# A minibinder against a Streptomyces WXG100 protein

The target is a Streptomyces protein of the WXG100 family, a group of small helical proteins associated with type VII secretion. The sequence used here may be one domain of it.

Target sequence: MLTFKDVVSADLKPLHEAMLKWEKLPGKMRKVKGDFDSRVKKPFGDSDWRGETAEAVKAQFKRAARELEFAAATAEYVHKSLSDVYRDLDDAKGRLEKCRGGDRRR

The site is mostly helical. It offers hydrophobic side chains such as Met29, Val32, Phe36, Val40, Phe44, Val57, Phe61 and Leu68, charged ones such as Lys21, Lys28, Arg39 and Glu67, and a loop bearing Asp48 and Trp49.

Starting binder, 76 residues: MSLKSIIEKLFKIIRKIIKKKHPSPSDVEELEELLEDESDDDDDDDDDDEDVFSFVARILARPIFALLDLSRSSSS

Predicted structure:
Amino acid sequence: MLTFKDVVSADLKPLHEAMLKWEKLPGKMRKVKGDFDSRVKKPFGDSDWRGETAEAVKAQFKRAARELEFAAATAEYVHKSLSDVYRDLDDAKGRLEKCRGGDRRR
Amino acid sequence: MSLKSIIEKLFKIIRKIIKKKHPSPSDVEELEELLEDESDDDDDDDDDDEDVFSFVARILARPIFALLDLSRSSSS
Repeated sequence: MLTFKDVVSADLKPLHEAMLKWEKLPGKMRKVKGDFDSRVKKPFGDSDWRGETAEAVKAQFKRAARELEFAAATAEYVHKSLSDVYRDLDDAKGRLEKCRGGDRRR
Repeated sequence: MSLKSIIEKLFKIIRKIIKKKHPSPSDVEELEELLEDESDDDDDDDDDDEDVFSFVARILARPIFALLDLSRSSSS
């Protein structure tokens, strides 16, 4: 059974949970990049693989690392945007509670 | 199979290719199956982690496919 107050509270809970998921994503992505650096790039660099194909591999690994860092930065931006939206909605919810509390202005 | 072990398998395939200095057809098939399985809709308990690792796995898999094309083109 949902009251008006329960509906307002329920509307913010999914947003808060999404915010928390996006808060964790940059760290997860950077952890994968760190693992990629240590478990793939370092063994490649330690090997004696040389030549035209090895240079292409090096370039492709640099591109992949760059894309992971870009994805992490994008996730940080999404999280910041969600945090701003959540804060604005939480502030509006507080103003709604004042209106329901019988503010004489309306 | 967890999404963390999907990433582990991906790194293992890449390291095999680096050690051989050449991808084999079976390595490519293994990689393609891994990427397709990760998009399978089994609805396990870690759906949000699955989406993140699937996206990351696709980023990491692209260099291997490009490397395969280069290896086949050089035909040496």

All the structures and binding effects described here are computed, and none has been measured. Each candidate makes one or more swaps in the binder and is compared with the best design so far. At first that is the starting design, which the prediction cannot place reliably on the target.

## Helix 3 and the binder's loops

D48S leaves the ranking essentially unchanged. It removes a negative charge from a long acidic stretch of the binder, but neither version has a dependable pose, so there are no contacts to compare. The swap is not kept.

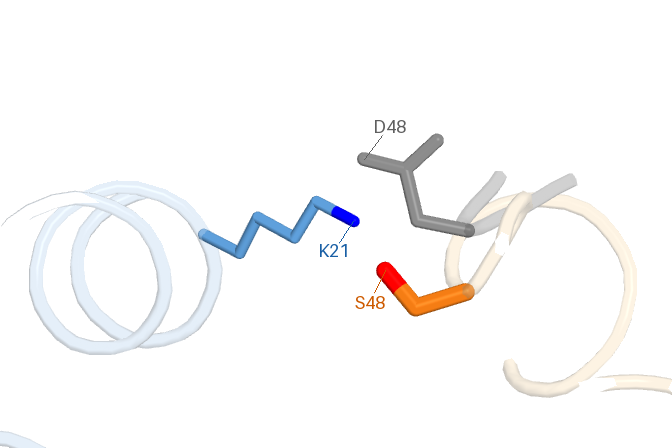
D48S near target Lys21, with the old side chain in gray, the new one in orange and the target's residues in blue. Only one of the repeated predictions is pictured each time, with dashes for its possible hydrogen bonds; the text follows the consensus of the predictions, so the two can differ.

P63M ranks worse and is dropped. Replacing a proline in the binder's helix 3 might be expected to help, since proline lacks a backbone NH for helical hydrogen bonding. With methionine there, however, the binder's placement remains uncertain and offers no explanation.

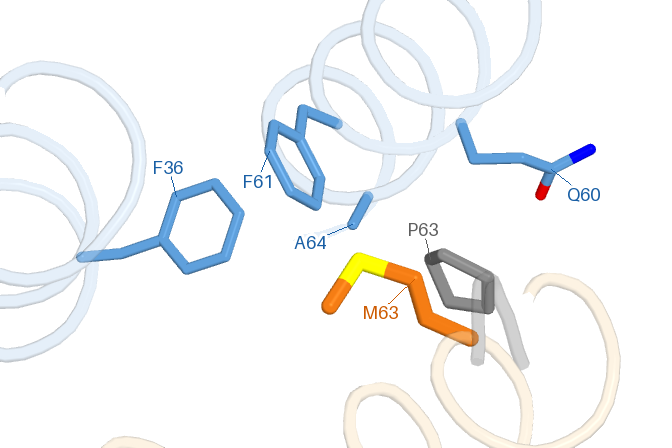
P63M with target Phe36, Gln60, Phe61 and Ala64.

I18L together with P63V gives a poorer predicted binder. One swap moves a side-chain branch in helix 1, and the other puts a compact hydrophobic residue in place of the proline. No reliable pose emerges, and the loss cannot be assigned to either.

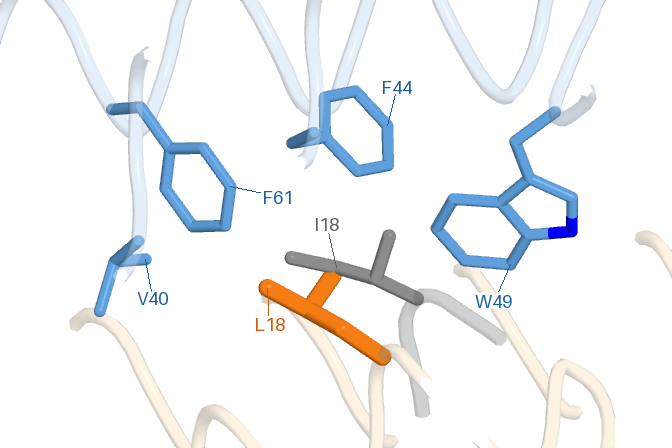
I18L with target Val40, Phe44, Trp49 and Phe61.

With K21L and L67N, predicted affinity decreases. The binder gives up a positive charge in the loop after helix 1 and a hydrophobic side chain in helix 3. The docking is still too uncertain to say which matters, and the starting design stays.

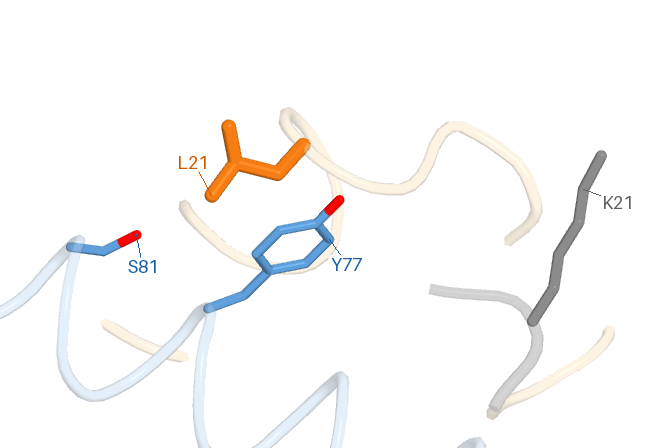
K21L near target Tyr77 and Ser81, with the old binder laid onto the new pose.

V56I is predicted to be tolerated, with no real gain. An extra carbon at this helix 3 position does nothing to settle the binder on the target, and the swap is left behind.

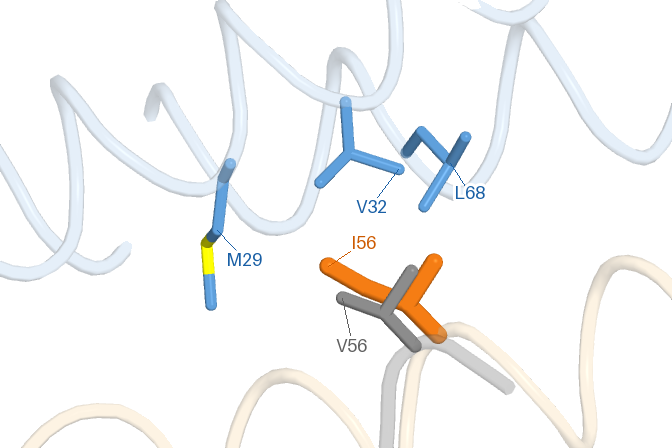
V56I with target Met29, Val32 and Leu68.

V52I ranks about level with the starting design. This is the same enlargement one helical turn earlier. The pose again stays unresolved, and the binder keeps Val52.

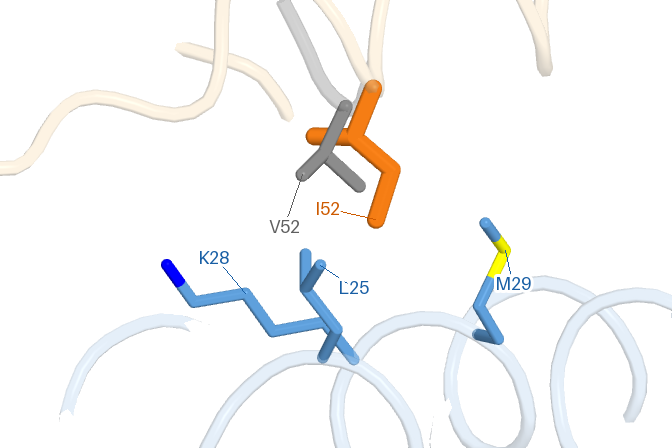
V52I with target Leu25, Lys28 and Met29.

V56A ranks better and becomes the best design so far. The binder now has a credible pose, in which its Ala56 just grazes target Val32 and Leu68. Such light contact is unlikely to contribute much itself. More probably, valine and isoleucine are both too bulky here, and a methyl group lets helix 3 lie close to the target. Alanine also favors a helix more than either of those β-branched residues.

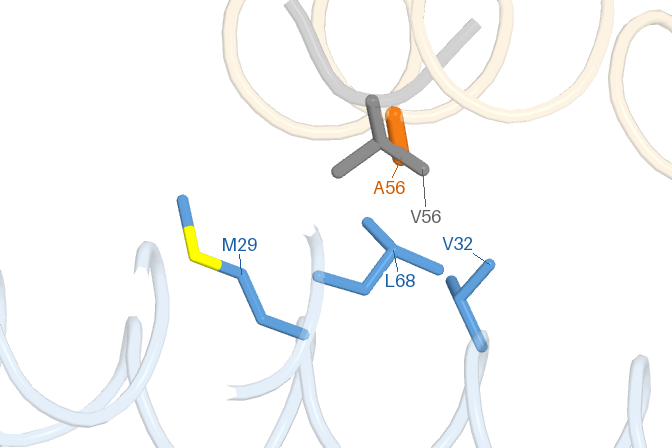
V56A with target Met29, Val32 and Leu68.

## Helix 1 and the loop contacts

K21Y combined with D48Y is predicted to destabilize the complex severely. Before the swaps, binder Lys21 forms a salt bridge with target Asp48 and lies against target Trp49, while the binder's own Asp48 only brushes target Lys21. With the two tyrosines, the pose is no longer reliable. Losing the lysine is the likelier cause, since tyrosine cannot supply its charge, but the pair does not separate the effects. Both are discarded.

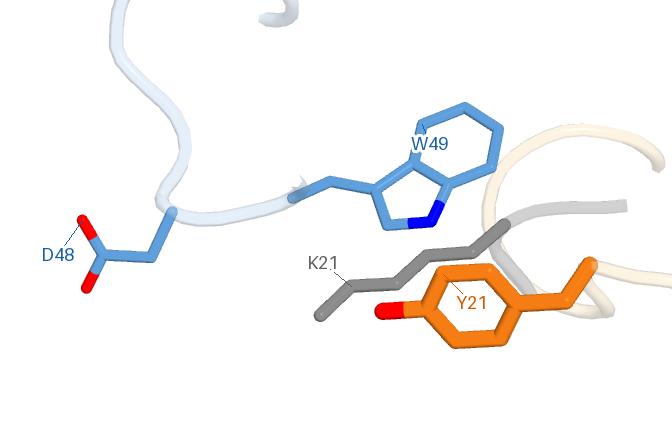
K21Y with target Asp48 and Trp49.

I17L ranks far worse and is also set aside. Binder Ile17, in helix 1, has only marginal contact with target Trp49, yet with leucine the binder loses its defined placement. The contacts do not explain so large an effect. The isoleucine may matter for the binder's own packing.

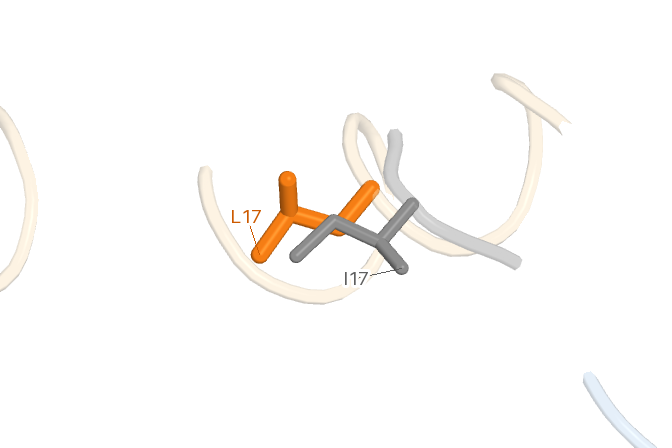
I17L, with no target residue close enough to be drawn.

R15E is predicted to be advantageous and is carried forward. Binder Arg15 barely reaches target Arg39, which has the same charge. Glutamate rests against that arginine and forms a salt bridge with it, so the charge reversal plausibly turns a repulsion into an attraction.

The rest of the interface shifts as well. Binder Ile18 gains packing on target Val40 and a backbone hydrogen bond to Trp49, and binder Val52 meets target Lys28. Meanwhile binder Ile14 and Ile18 leave target Phe61, and binder Leu60 leaves target Leu68.

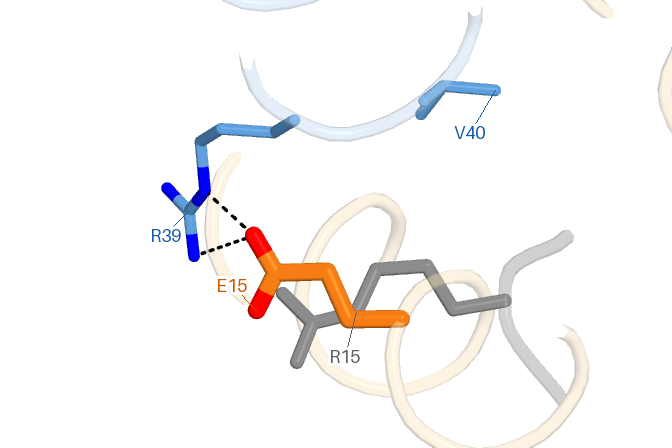
R15E with target Arg39 and Val40.

With F11Y and P63V, predicted affinity increases, and both join the best design so far. In helix 1, Tyr11 keeps the phenylalanine's packing against target Asp35, Phe36, Arg39 and Val40, and its added hydroxyl allows a hydrogen bond to the backbone of Phe36. In helix 3, Pro63 touches target Gln60, Phe61 and Ala64, whereas valine packs only on Phe61.

Binder Ile14 and Ile18 return to target Phe61, and binder Phe55 picks up target Leu68. Binder Ile18 loses its hydrogen bond to Trp49, while binder Ile59 and Arg62 lose their packing on target Leu68 and Gln60, respectively. The tyrosine's hydrogen bond and a more regular helix 3 are both plausible benefits, but neither swap is tested alone. P63V also appeared in a poorer candidate, with I18L, so its value may depend on its surroundings.

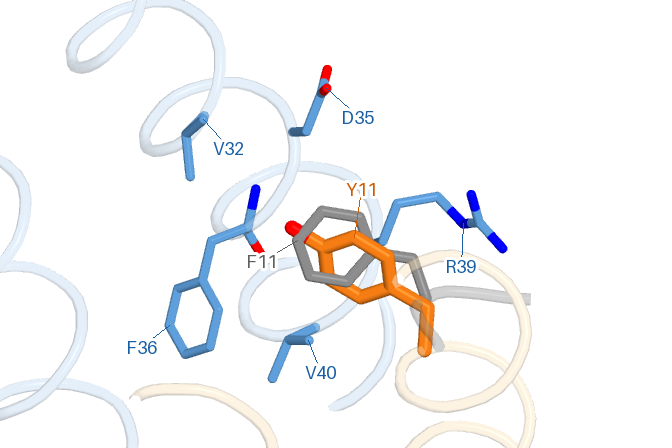
F11Y with target Val32, Asp35, Phe36, Arg39 and Val40.

E8D paired with D48S gives a much poorer predicted binder and is not kept. Binder Glu8, in helix 1, forms a salt bridge with target Arg39, and binder Asp48 rests on target Lys21. After the swaps, the prediction can no longer position the binder with confidence. This candidate alone cannot show which is responsible.

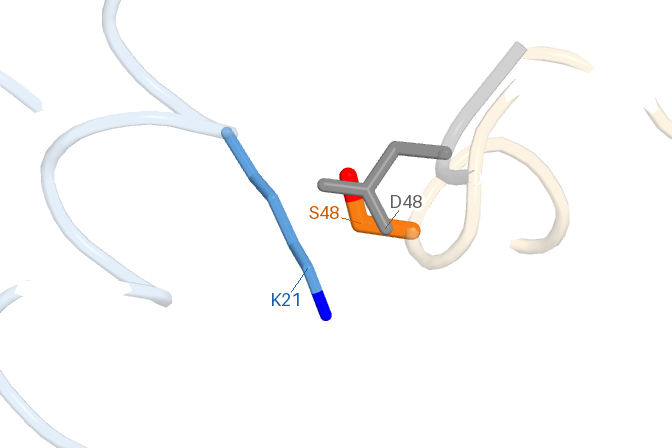
D48S near target Lys21.

E8D by itself also ranks far worse. The pose again becomes unreliable, so this swap is enough to account for the preceding loss. Aspartate keeps the charge but is one methylene shorter, and it may fail to reach target Arg39 from this point on the helix. It is also a weaker helix former. The binder retains Glu8.

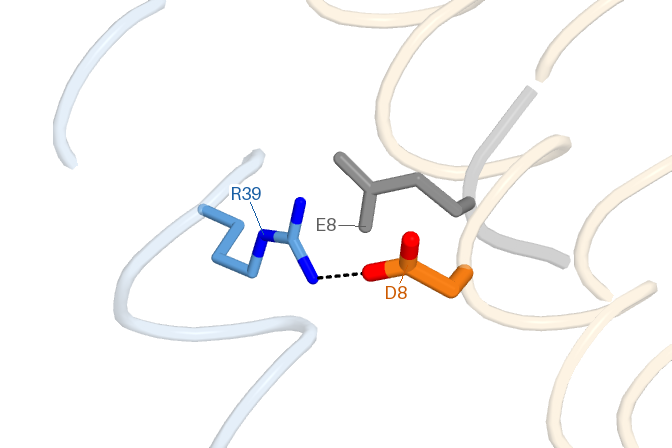
E8D with target Arg39.

## Along helix 3 and the rim of the site

S74A makes no appreciable difference to the ranking. Near the binder's C-terminus, serine and alanine both just skim target Thr53. The hydroxyl appears to do little at this edge of the interface, and the serine stays.

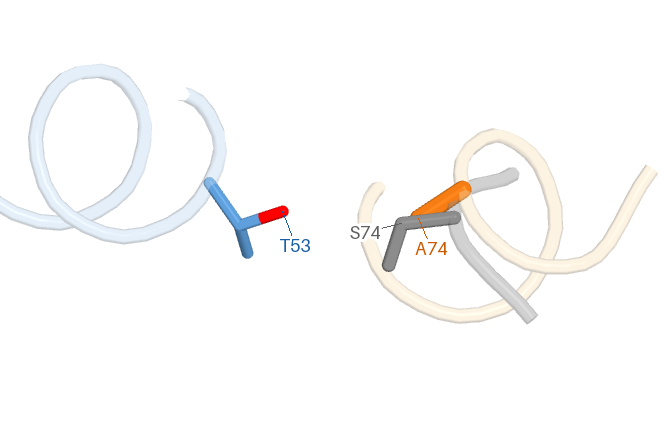
S74A with target Thr53.

The combination of D48S, I59V and L70I is predicted to stabilize the complex and becomes the best design so far. Binder position 48 trades packing on target Lys21 for a faint contact with Lys28. In helix 3, Ile59 lies against target Ala64 and Glu67, while the smaller valine keeps Ala64 and meets Leu68 instead. Ile70 covers target Ala56 and Val57 just as leucine does.

Giving position 59 a hydrophobic neighbor in place of a charged one is a reasonable explanation, but the three swaps arrive together and none can claim the gain. D48S alone was neutral, though in a binder that had no dependable pose.

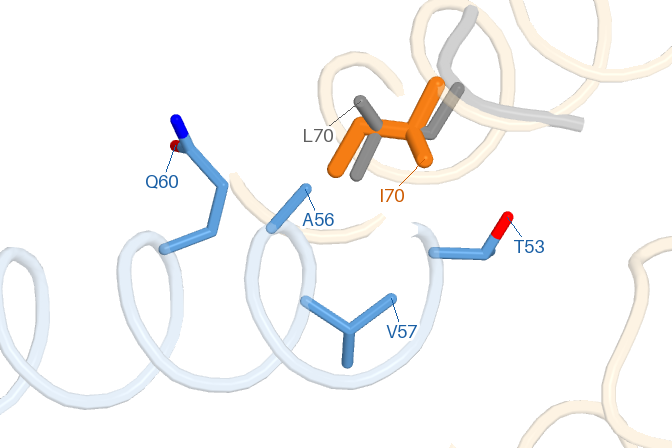
L70I with target Thr53, Ala56, Val57 and Gln60.

## Around the target's aromatic residues and charged edges

E8D with I18L is predicted to be very damaging, and both are dropped. In the best design so far, binder Glu8 pairs with target Arg39, and binder Ile18 sits against target Phe44 and Phe61. The candidate has no trustworthy pose. Because E8D already produced such a loss alone, this says little about leucine at position 18, which has appeared only alongside other swaps.

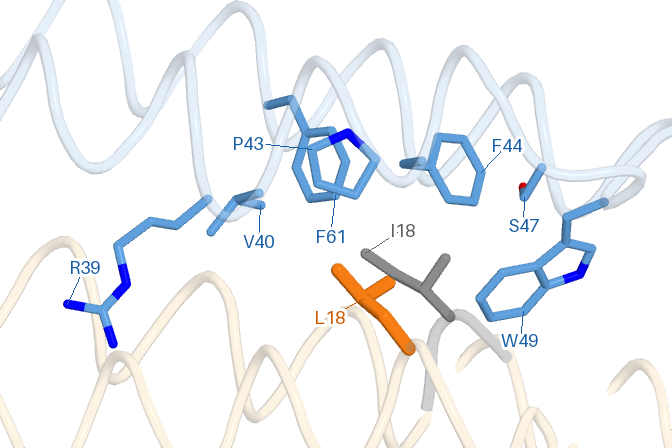
I18L with nearby target residues, including Val40, Phe44, Trp49 and Phe61.

D47E and D51M together leave predicted affinity about where it is. In the binder's acidic loop, Asp47 has no persistent partner, whereas the longer glutamate forms a salt bridge with target Lys21. Binder Asp46 also gains one with target Lys28. In helix 3, Met51 loses the aspartate's slight contact with target Lys21 and finds no steady replacement. Exposed salt bridges from a flexible loop may be worth little, since they compete with water and restrict the chain, or the two swaps may offset each other. Neither is kept.

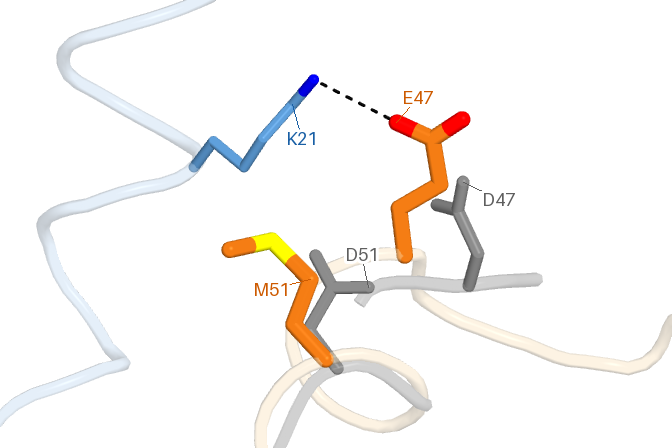
D51M and D47E near target Lys21.

K21P with L67Y ranks far worse, leaving the best design so far in place. Binder Lys21 lies across target Asp48 and Trp49, forming a salt bridge with the aspartate, and binder Leu67 packs against target Val57 and Phe61. With the swaps, the binder's position becomes uncertain. Proline removes the charge and constrains the loop, while tyrosine may crowd a hydrophobic patch that fits leucine. Either could be responsible.

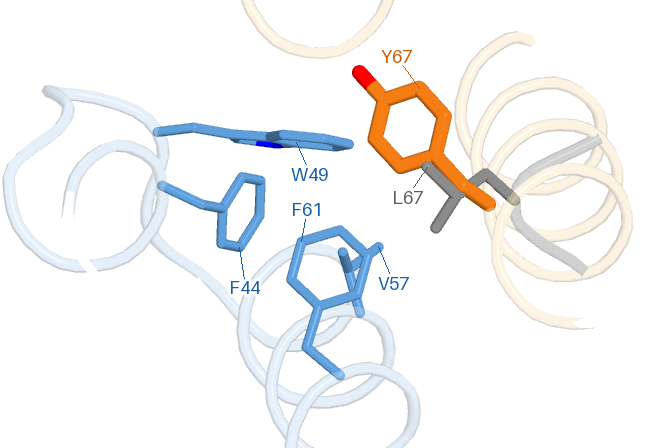
L67Y with target Phe44, Trp49, Val57 and Phe61.

## What this target wants from a binder

The best design overall carries F11Y, R15E, D48S, V56A, I59V, P63V and L70I. It ranks far better than the start and has a confidently predicted interface.

Final sequence: MSLKSIIEKLYKIIEKIIKKKHPSPSDVEELEELLEDESDDDDDDDDSDEDVFSFAARVLARVIFALLDISRSSSS

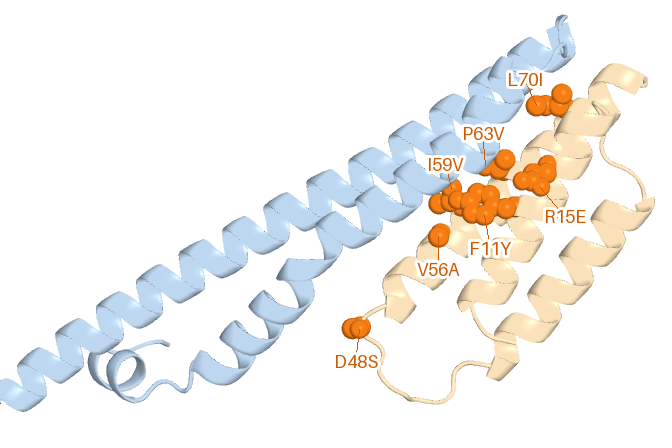
The final complex, with the target in pale blue, the binder in pale orange and the side chains that differ from the start as orange spheres.

The predictions favor two helices covering the target's hydrophobic face. From binder helix 1, Tyr11 packs around target Phe36 and hydrogen bonds to its backbone, while Ile14 and Ile18 together cover target Val40, Phe44 and Phe61.

Binder helix 3 supplies mostly small and medium hydrophobic side chains. Its Val52 and Phe55 meet target Met29, Ala56 meets Val32, Val59 meets Ala64 and Leu68, and Leu60 meets Phe36. Further along, binder Val63 and Leu67 close on target Phe61, and Ile70 covers target Ala56 and Val57. The clearest size preference is at binder position 56, where alanine is favored over valine and isoleucine.

Around this core, the predictions favor complementary charge. Target Arg39 suits an acidic partner with the reach of binder Glu8. Glutamate is also preferred to arginine at binder position 15, although its salt bridge is not among the final contacts, and binder Lys12 still puts a like charge near Arg39. Binder Lys21 pairs with target Asp48 beside Trp49, binder Asp49 with target Lys28, and binder Arg62 with target Glu67.

The predictions argue against shortening binder Glu8 or changing Ile17 to leucine, conservative as both swaps look. Every candidate that replaces binder Lys21, Ile18 or Leu67 also ranks worse, though always with a second swap present. Extra salt bridges from the acidic loop and a change at the C-terminal edge bring no predicted gain.